Tuning a nanobody against glucose-1-phosphate adenylyltransferase

The target is glucose-1-phosphate adenylyltransferase from Chloroflexota, possibly just one domain of it: MQLTNAADLLALNRHYLTTGGDTPQLAPRTVGQHTHLITPLRIEEGTTIGPGCVIGPRVYIERNCRIGADVLIKDAVILRDTVIEDGKQVVGEVVS

The starting nanobody, numbered sequentially like the target: QVQLVESGGGLVQAGGSLRLSCAASGFTFSIDAMAWYRQAPGKEREWVAAIIIYVDSIRYADSVKGRFTISRDNAKNTVYLQMNSLKPEDTAVYYCNVIAETSPYRTGQYWGQGTQVTVSA

Co-folded model of the target and the binder:
């Protein structure tokens, strides 16, 4: 498969997460209180997630991201070393 | 096609109250979240309050906790923001925001045109 834009990456992510095997899916360094993690979901190591977030379904967060408080992420890919500020909504997109 | 119509803005004196409404239409699958944002002159748009429907959760920004209340009417696909004890720093254009599935596995984010709230000293 040749990935040429964000739409292709989102489609690959959706397919991988919904058909993927037994791989480590949740390795965040910290997860704040009252945060909801909704599968299918993958979070790589080094990532921090603030309180009151809703993460998932169909979300892939690469390593060393910093997710603030009260963030909504759905149908999205968060590329490595990304900062998502408090109260942001990341939906149907790839963020870097 | 998705449409959002805000109403209820206006001019009010400090300490007063306003109630904003946002009616959503054109959705074919489900509404996942409804929220209010605001943008003051010369500032970035900031989050105010949200209802995250698919986990039944309500959130408020610290600056409005205890003064603002978000609610919705499921039958009318309408979200409300009751704003009490208004301060001049609450002056902004208030935007309705909706997160919805418009087809299987396709989730989008939609914005209204905004309604002006002006709080005089």
């Amino acid at each position: 498969m040749q990935l040429t834009n964000a739409a292709d990456l989102l489609a690959l992510n959706r397919h991988y997460l919904t058909t993927g095997g037994d791989t480590p899916q949740l390795a965040p360094r910290t997860v704040g209180q009252h945060t909801h993690l909704i599968t299918p979901l993958r979070i790589e190591e080094g990532t921090t997630i603030g309180p009151g977030c809703v993460i998932g379904p169909r979300v892939y967060i690469e390593r060393n991201c910093r997710i603030g408080a009260d963030v909504l992420i759905k149908d999205a890919v968060i590329l490595r070393d990304t900062v998502i500020e408090d109260g942001k909504q990341v939906v149907g997109e790839v963020v870097s | 096609q998705v449409q959002l119509v805000e109403s209820g803005g206006g001019l009010v004196q400090a300490g007063g109250s306003l109630r904003l409404s946002c009616a959503a239409s054109g959705f074919t699958f489900s509404i996942d979240a409804m929220a209010w944002y605001r943008q003051a002159p010369g500032k970035e748009r900031e989050w105010v309050a949200a209802i995250i429907i698919y986990v039944d959760s309500i959130r408020y920004a610290d600056s409005v906790k205890g003064r603002f209340t978000i609610s919705r009417d499921n039958a009318k696909n309408t979200v409300y923001l009751q704003m009490n004890s208004l301060k001049p720093e609450d002056t902004a254009v208030y935007y309705c925001n909706v997160i919805a599935e418009t087809s299987p596995y396709r989730t989008g984010q939609y914005w209204g045109q905004g309604t002006q709230v002006t709080v005089s000293a």

All structures and binding changes here come from a model's predictions for each variant, and none is measured.

The first step is Tyr54Ala, in the nanobody's CDR2 loop. The tyrosine rests against the target's Ile38, Val54, Pro57 and Leu72 and hydrogen-bonds to the backbone of Gly56. The variant is expected to be a far weaker binder than the starting design, which remains the running best. The model cannot place it reliably, probably because a methyl group neither covers that hydrophobic patch nor reaches the backbone.

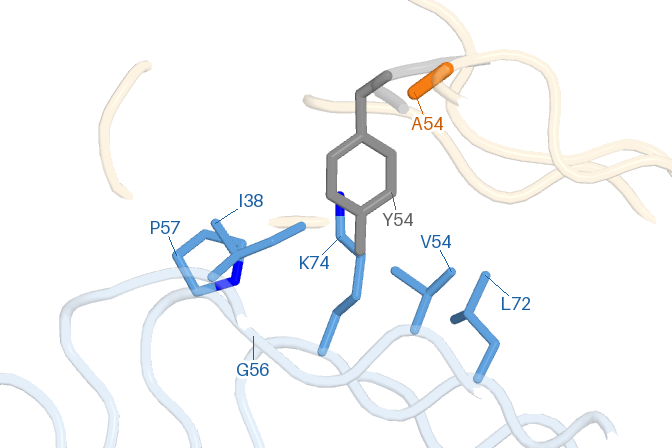
Tyr54Ala beside the target's Ile38, Val54, Gly56, Pro57 and Leu72, with the old side chain gray, the new one orange and target residues blue. Only one of the repeated predictions is pictured each time, with dashes for its possible hydrogen bonds; the text goes by what most predictions agree on, which may be fewer bonds.

Next comes Asp32Arg in CDR1, where the aspartate forms a salt bridge with the target's Lys74. Predicted binding falls sharply, and no dependable complex emerges. Reversing the charge plausibly turns attraction to the lysine into repulsion.

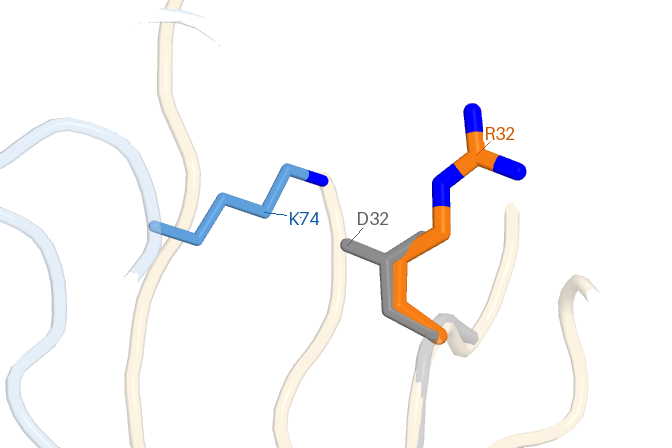
Asp32Arg laid onto the earlier pose, near the target's Lys74.

Tyr54Phe keeps the ring that lies on the target's hydrophobic patch and removes only the hydroxyl. This too is expected to be a much weaker binder, with an uncertain position. The ring alone seems insufficient, which points to the hydrogen bond with the target's Gly56.

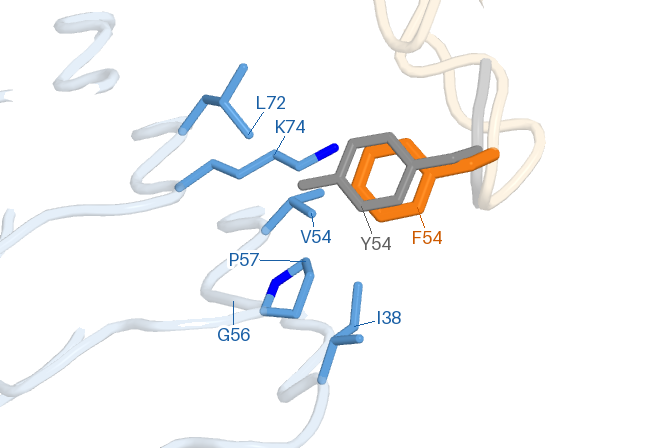
Tyr54Phe among the target's Ile38, Val54, Gly56, Pro57 and Leu72.

Tyr54Val puts a short, branched side chain at the same patch. The prediction is for far weaker binding, again without a settled arrangement. Valine is hydrophobic, but presumably lacks both the reach and the polar tip needed here.

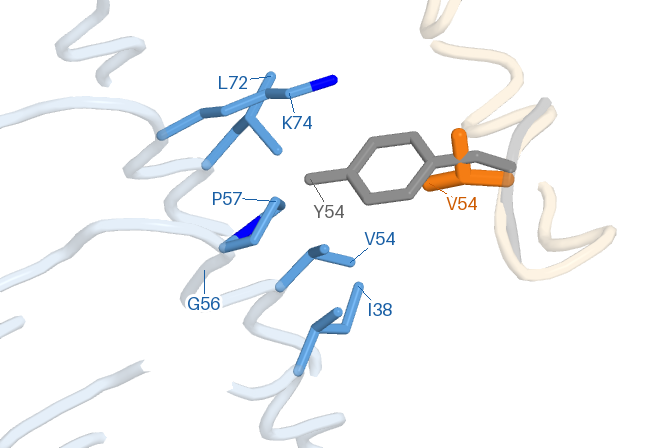
Tyr54Val with the target's Ile38, Val54, Gly56, Pro57 and Leu72.

In CDR3, Thr107Glu replaces a threonine that hydrogen-bonds to the target's Lys74 and Asp75 and also touches Val91. A weaker binder is expected, and its docking is unclear. Glutamate might suit the lysine, but it is longer than threonine and may bring negative charge too near Asp75.

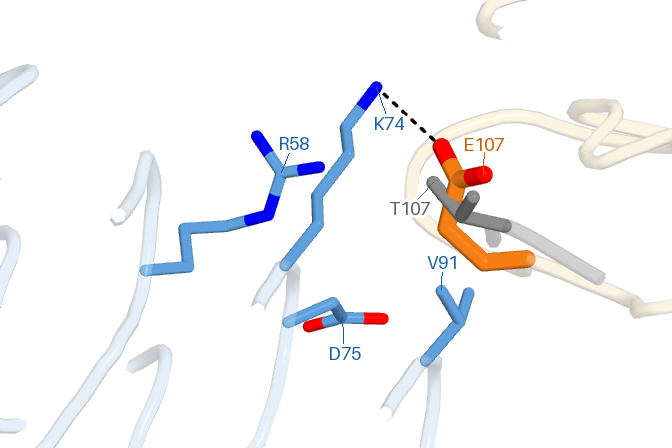
Thr107Glu near the target's Arg58, Lys74, Asp75 and Val91.

Ile99Tyr, also in CDR3, changes a residue nestled against the target's Gln89 and Val91. Expected binding is much weaker, with no trustworthy geometry to inspect. The aromatic ring may simply be too large for the space against this strand.

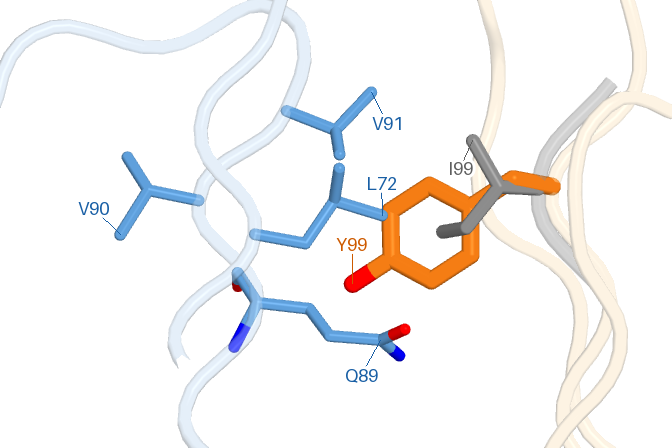
Ile99Tyr laid onto the earlier pose, beside the target's Leu72, Gln89 and Val91.

The next step is Asp32Asn + Gln109His, altering the salt bridge partner of the target's Lys74 and a CDR3 residue that hydrogen-bonds to its Gln89. The pair is expected to make a far weaker binder, which the model cannot dock with confidence. Losing the negative charge is a plausible cause, but the two effects cannot be separated.

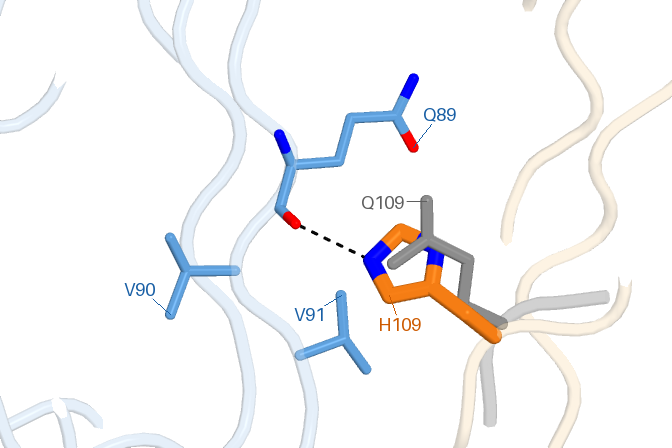
Gln109His with the target's Gln89, Val90 and Val91.

Arg59Val removes a CDR2 arginine that forms a salt bridge with the target's Asp70 and hydrogen-bonds to the backbone at His34 and Gly52. Binding is predicted to weaken, and the placement becomes doubtful. Valine's side chain cannot hydrogen-bond, so it probably leaves these polar groups without a partner.

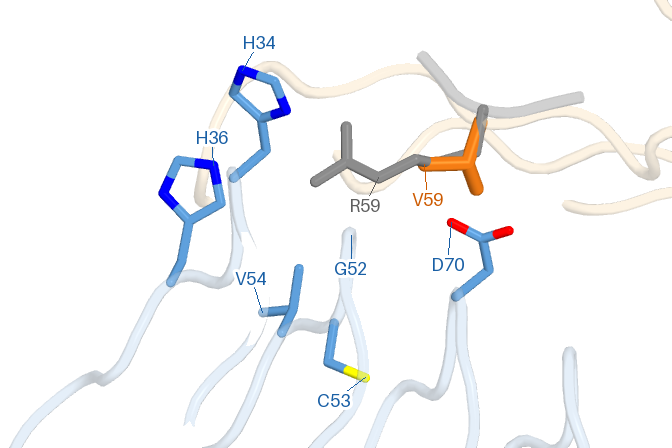
Arg59Val near the target's His34, Gly52 and Asp70.

Gly108Ala adds a methyl group in CDR3, where the glycine only grazes the target's Val91. The variant is expected to be a stronger binder and becomes the running best. Alanine makes hardly any contact either, but its neighbors adjust: the nanobody's Tyr105 gains a backbone hydrogen bond with the target's Arg58, Arg106 comes up against the target's like-charged Arg14, and Thr107 loses its bond to Asp75. These mixed changes do not clearly explain the gain, though alanine may steady the loop by restricting its backbone.

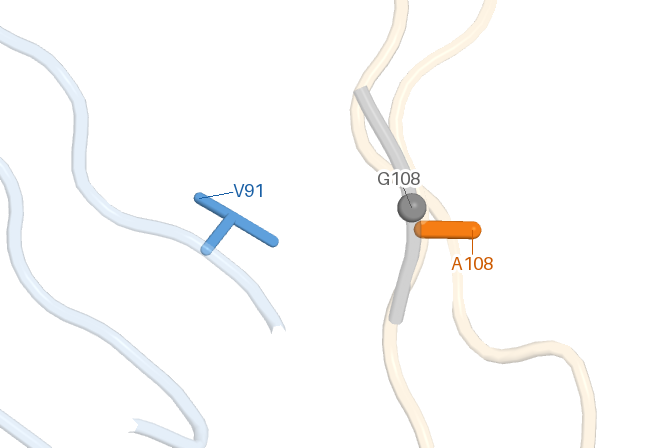
Gly108Ala beside the target's Val91.

On that background comes Arg59His + Arg106Ser. The first arginine engages the target's Gly52 and Asp70, while the second lies against its Arg14. Together the substitutions are expected to give a stronger binder, and both are carried forward. His59 touches Gly52 and Asp70 and hydrogen-bonds to the latter, while Ser106 makes only faint contact. The nanobody's Thr107 regains its bond to Asp75, although Tyr37 and Asn97 lose theirs to the target's Gln89. Relieving repulsion near Arg14 while keeping a polar partner for Asp70 could explain the result, but neither substitution is tested alone.

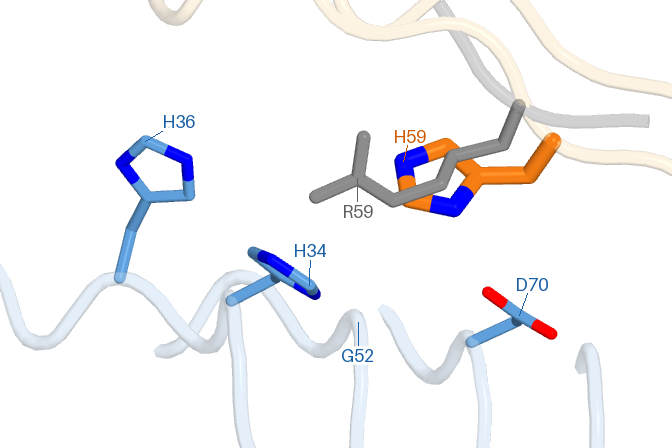
Arg59His near the target's His34, Gly52 and Asp70.

Tyr54Glu places a charge where the tyrosine still covers the hydrophobic patch and bonds to the target's Gly56. This is expected to be a weaker binder than the running best. The glutamate gives up those contacts for a salt bridge with the target's Lys74, while the nanobody's Asp32 and Glu101 both lose theirs to that lysine. It appears to compete for a partner already well served.

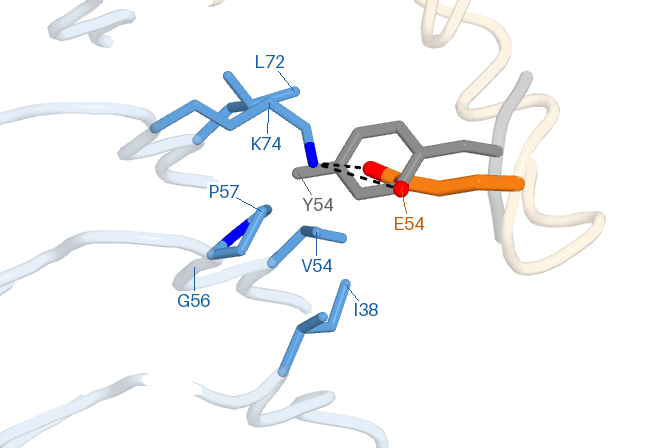
Tyr54Glu with the target's Ile38, Val54, Gly56, Leu72 and Lys74.

Tyr54Pro exchanges the same tyrosine for a small, rigid ring. Predicted binding again declines. Proline touches only the target's Val54, and the nanobody shifts, with its Ile52 meeting Asp70 and Val71 as its Trp47 leaves Asp70. The tyrosine likely helps fix the orientation of the whole binder.

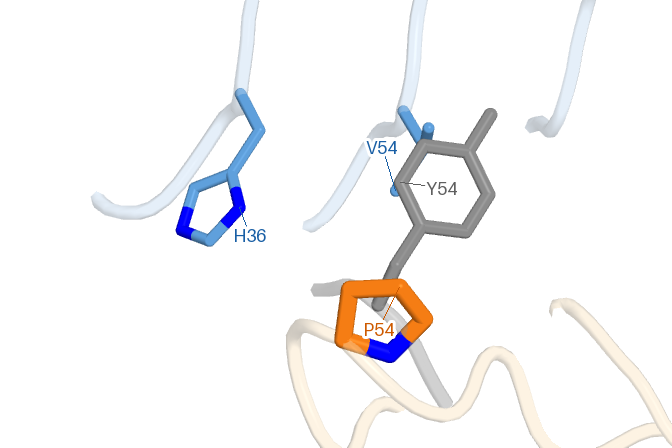
Tyr54Pro near the target's His36 and Val54, with the old binder laid onto the new pose.

Asp32Glu + Tyr54Val lengthens the acid paired with the target's Lys74 and shortens the residue on the hydrophobic patch. The expectation is a far weaker binder, with no reliable docking. Tyr54Val was already very damaging in the starting design, so this says little about glutamate at position 32.

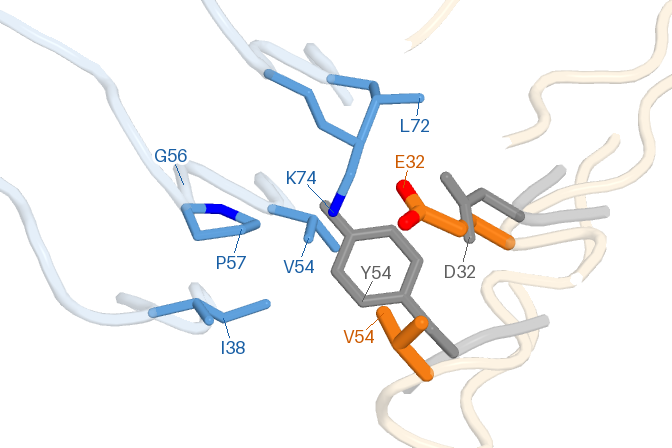
Tyr54Val, made together with Asp32Glu, with the target's Ile38, Val54, Gly56, Leu72 and Lys74.

Ile99Val trims one carbon from a residue that now touches the target's Leu72, Gln89 and Val91. A stronger binder is expected, and it takes over as the running best. Valine keeps the contacts with Leu72 and Val91 but lets go of Gln89, which gains hydrogen bonds from the nanobody's Asn97 and Gln109. The smaller side chain seems to make room for these polar partners, consistent with the poor prediction for bulky tyrosine here.

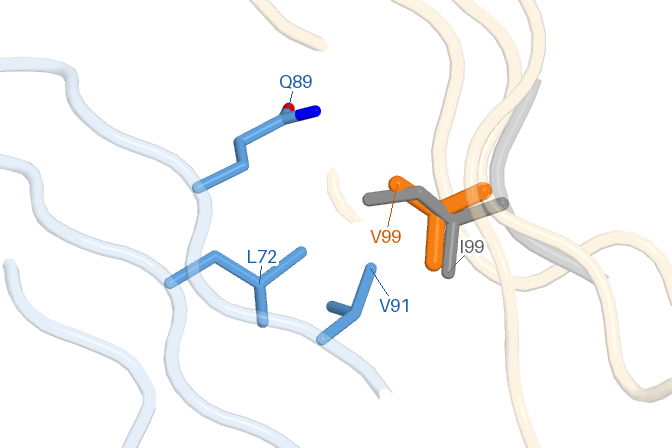
Ile99Val with the target's Leu72, Gln89 and Val91.

Ser106Asn enlarges a residue that only brushes the target's Arg14 and Asp75. Expected binding is essentially unchanged, so serine stays. Asparagine hydrogen-bonds to Arg14, and the nanobody's Thr107 adds bonds to the target's Lys74 and the Gly92 backbone. The extra bonds bring no evident gain, perhaps because they replace equally good ones with water.

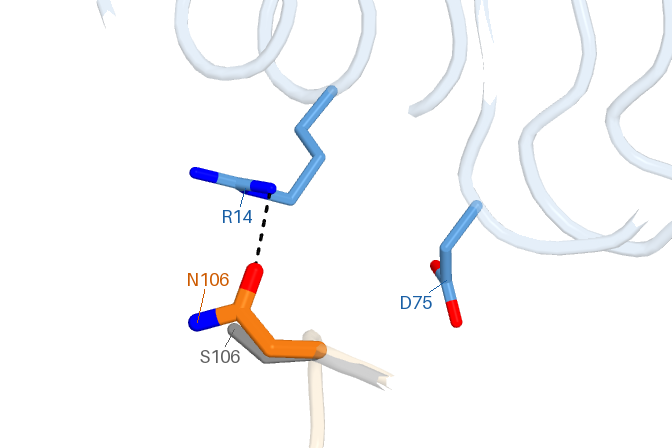
Ser106Asn near the target's Arg14 and Asp75.

Tyr105Trp swaps the CDR3 ring that leans on the target's Arg14 for a larger one. The variant is expected to bind about as well as the running best and is not kept. Tryptophan only skims the target's Arg14, Arg58 and Asp75, suggesting that close packing here contributes little.

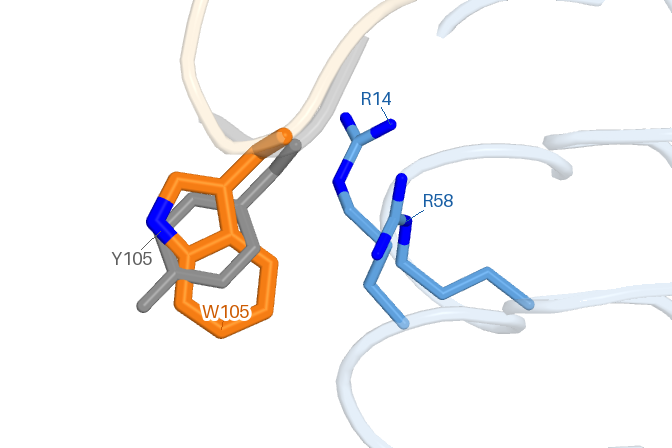
Tyr105Trp beside the target's Arg14 and Arg58.

The best design overall carries Arg59His + Ile99Val + Arg106Ser + Gly108Ala. It has a confidently modelled interface and is expected to be a far stronger binder than the start: QVQLVESGGGLVQAGGSLRLSCAASGFTFSIDAMAWYRQAPGKEREWVAAIIIYVDSIHYADSVKGRFTISRDNAKNTVYLQMNSLKPEDTAVYYCNVVAETSPYSTAQYWGQGTQVTVSA

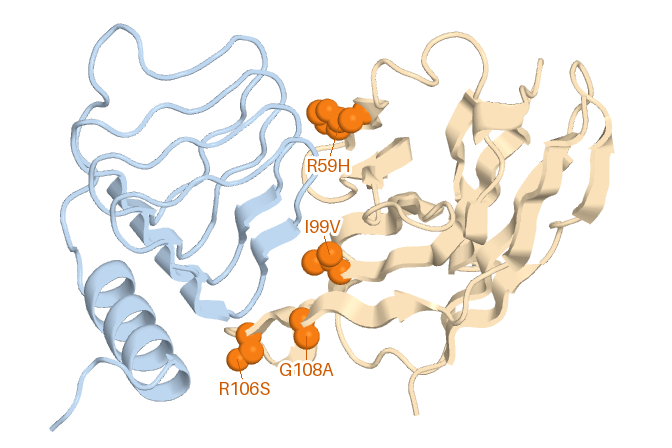
The final complex, with the target pale blue, the nanobody pale orange and the substituted side chains as orange spheres.

For this target, the predictions favor tyrosine at binder position 54 above all, with its ring on the patch around the target's Ile38, Val54, Pro57 and Leu72 and a hydrogen bond to the Gly56 backbone. They favor a negative charge at binder position 32 facing Lys74, a hydrogen-bonding residue such as histidine at 59 for Asp70, and threonine at 107 beside Asp75. A compact hydrophobic residue at 99 suits the target's Leu72 and Val91 while leaving Gln89 available to the binder's Asn97 and Gln109. Alanine is preferred to glycine at 108, while 105 accepts either aromatic tried and 106 either neutral polar residue. The predictions argue against replacing the binder's Tyr54, even with phenylalanine, and against positive charge at 32, valine at 59, bulk at 99, an acid at 107 and, more tentatively, an arginine facing the target's Arg14.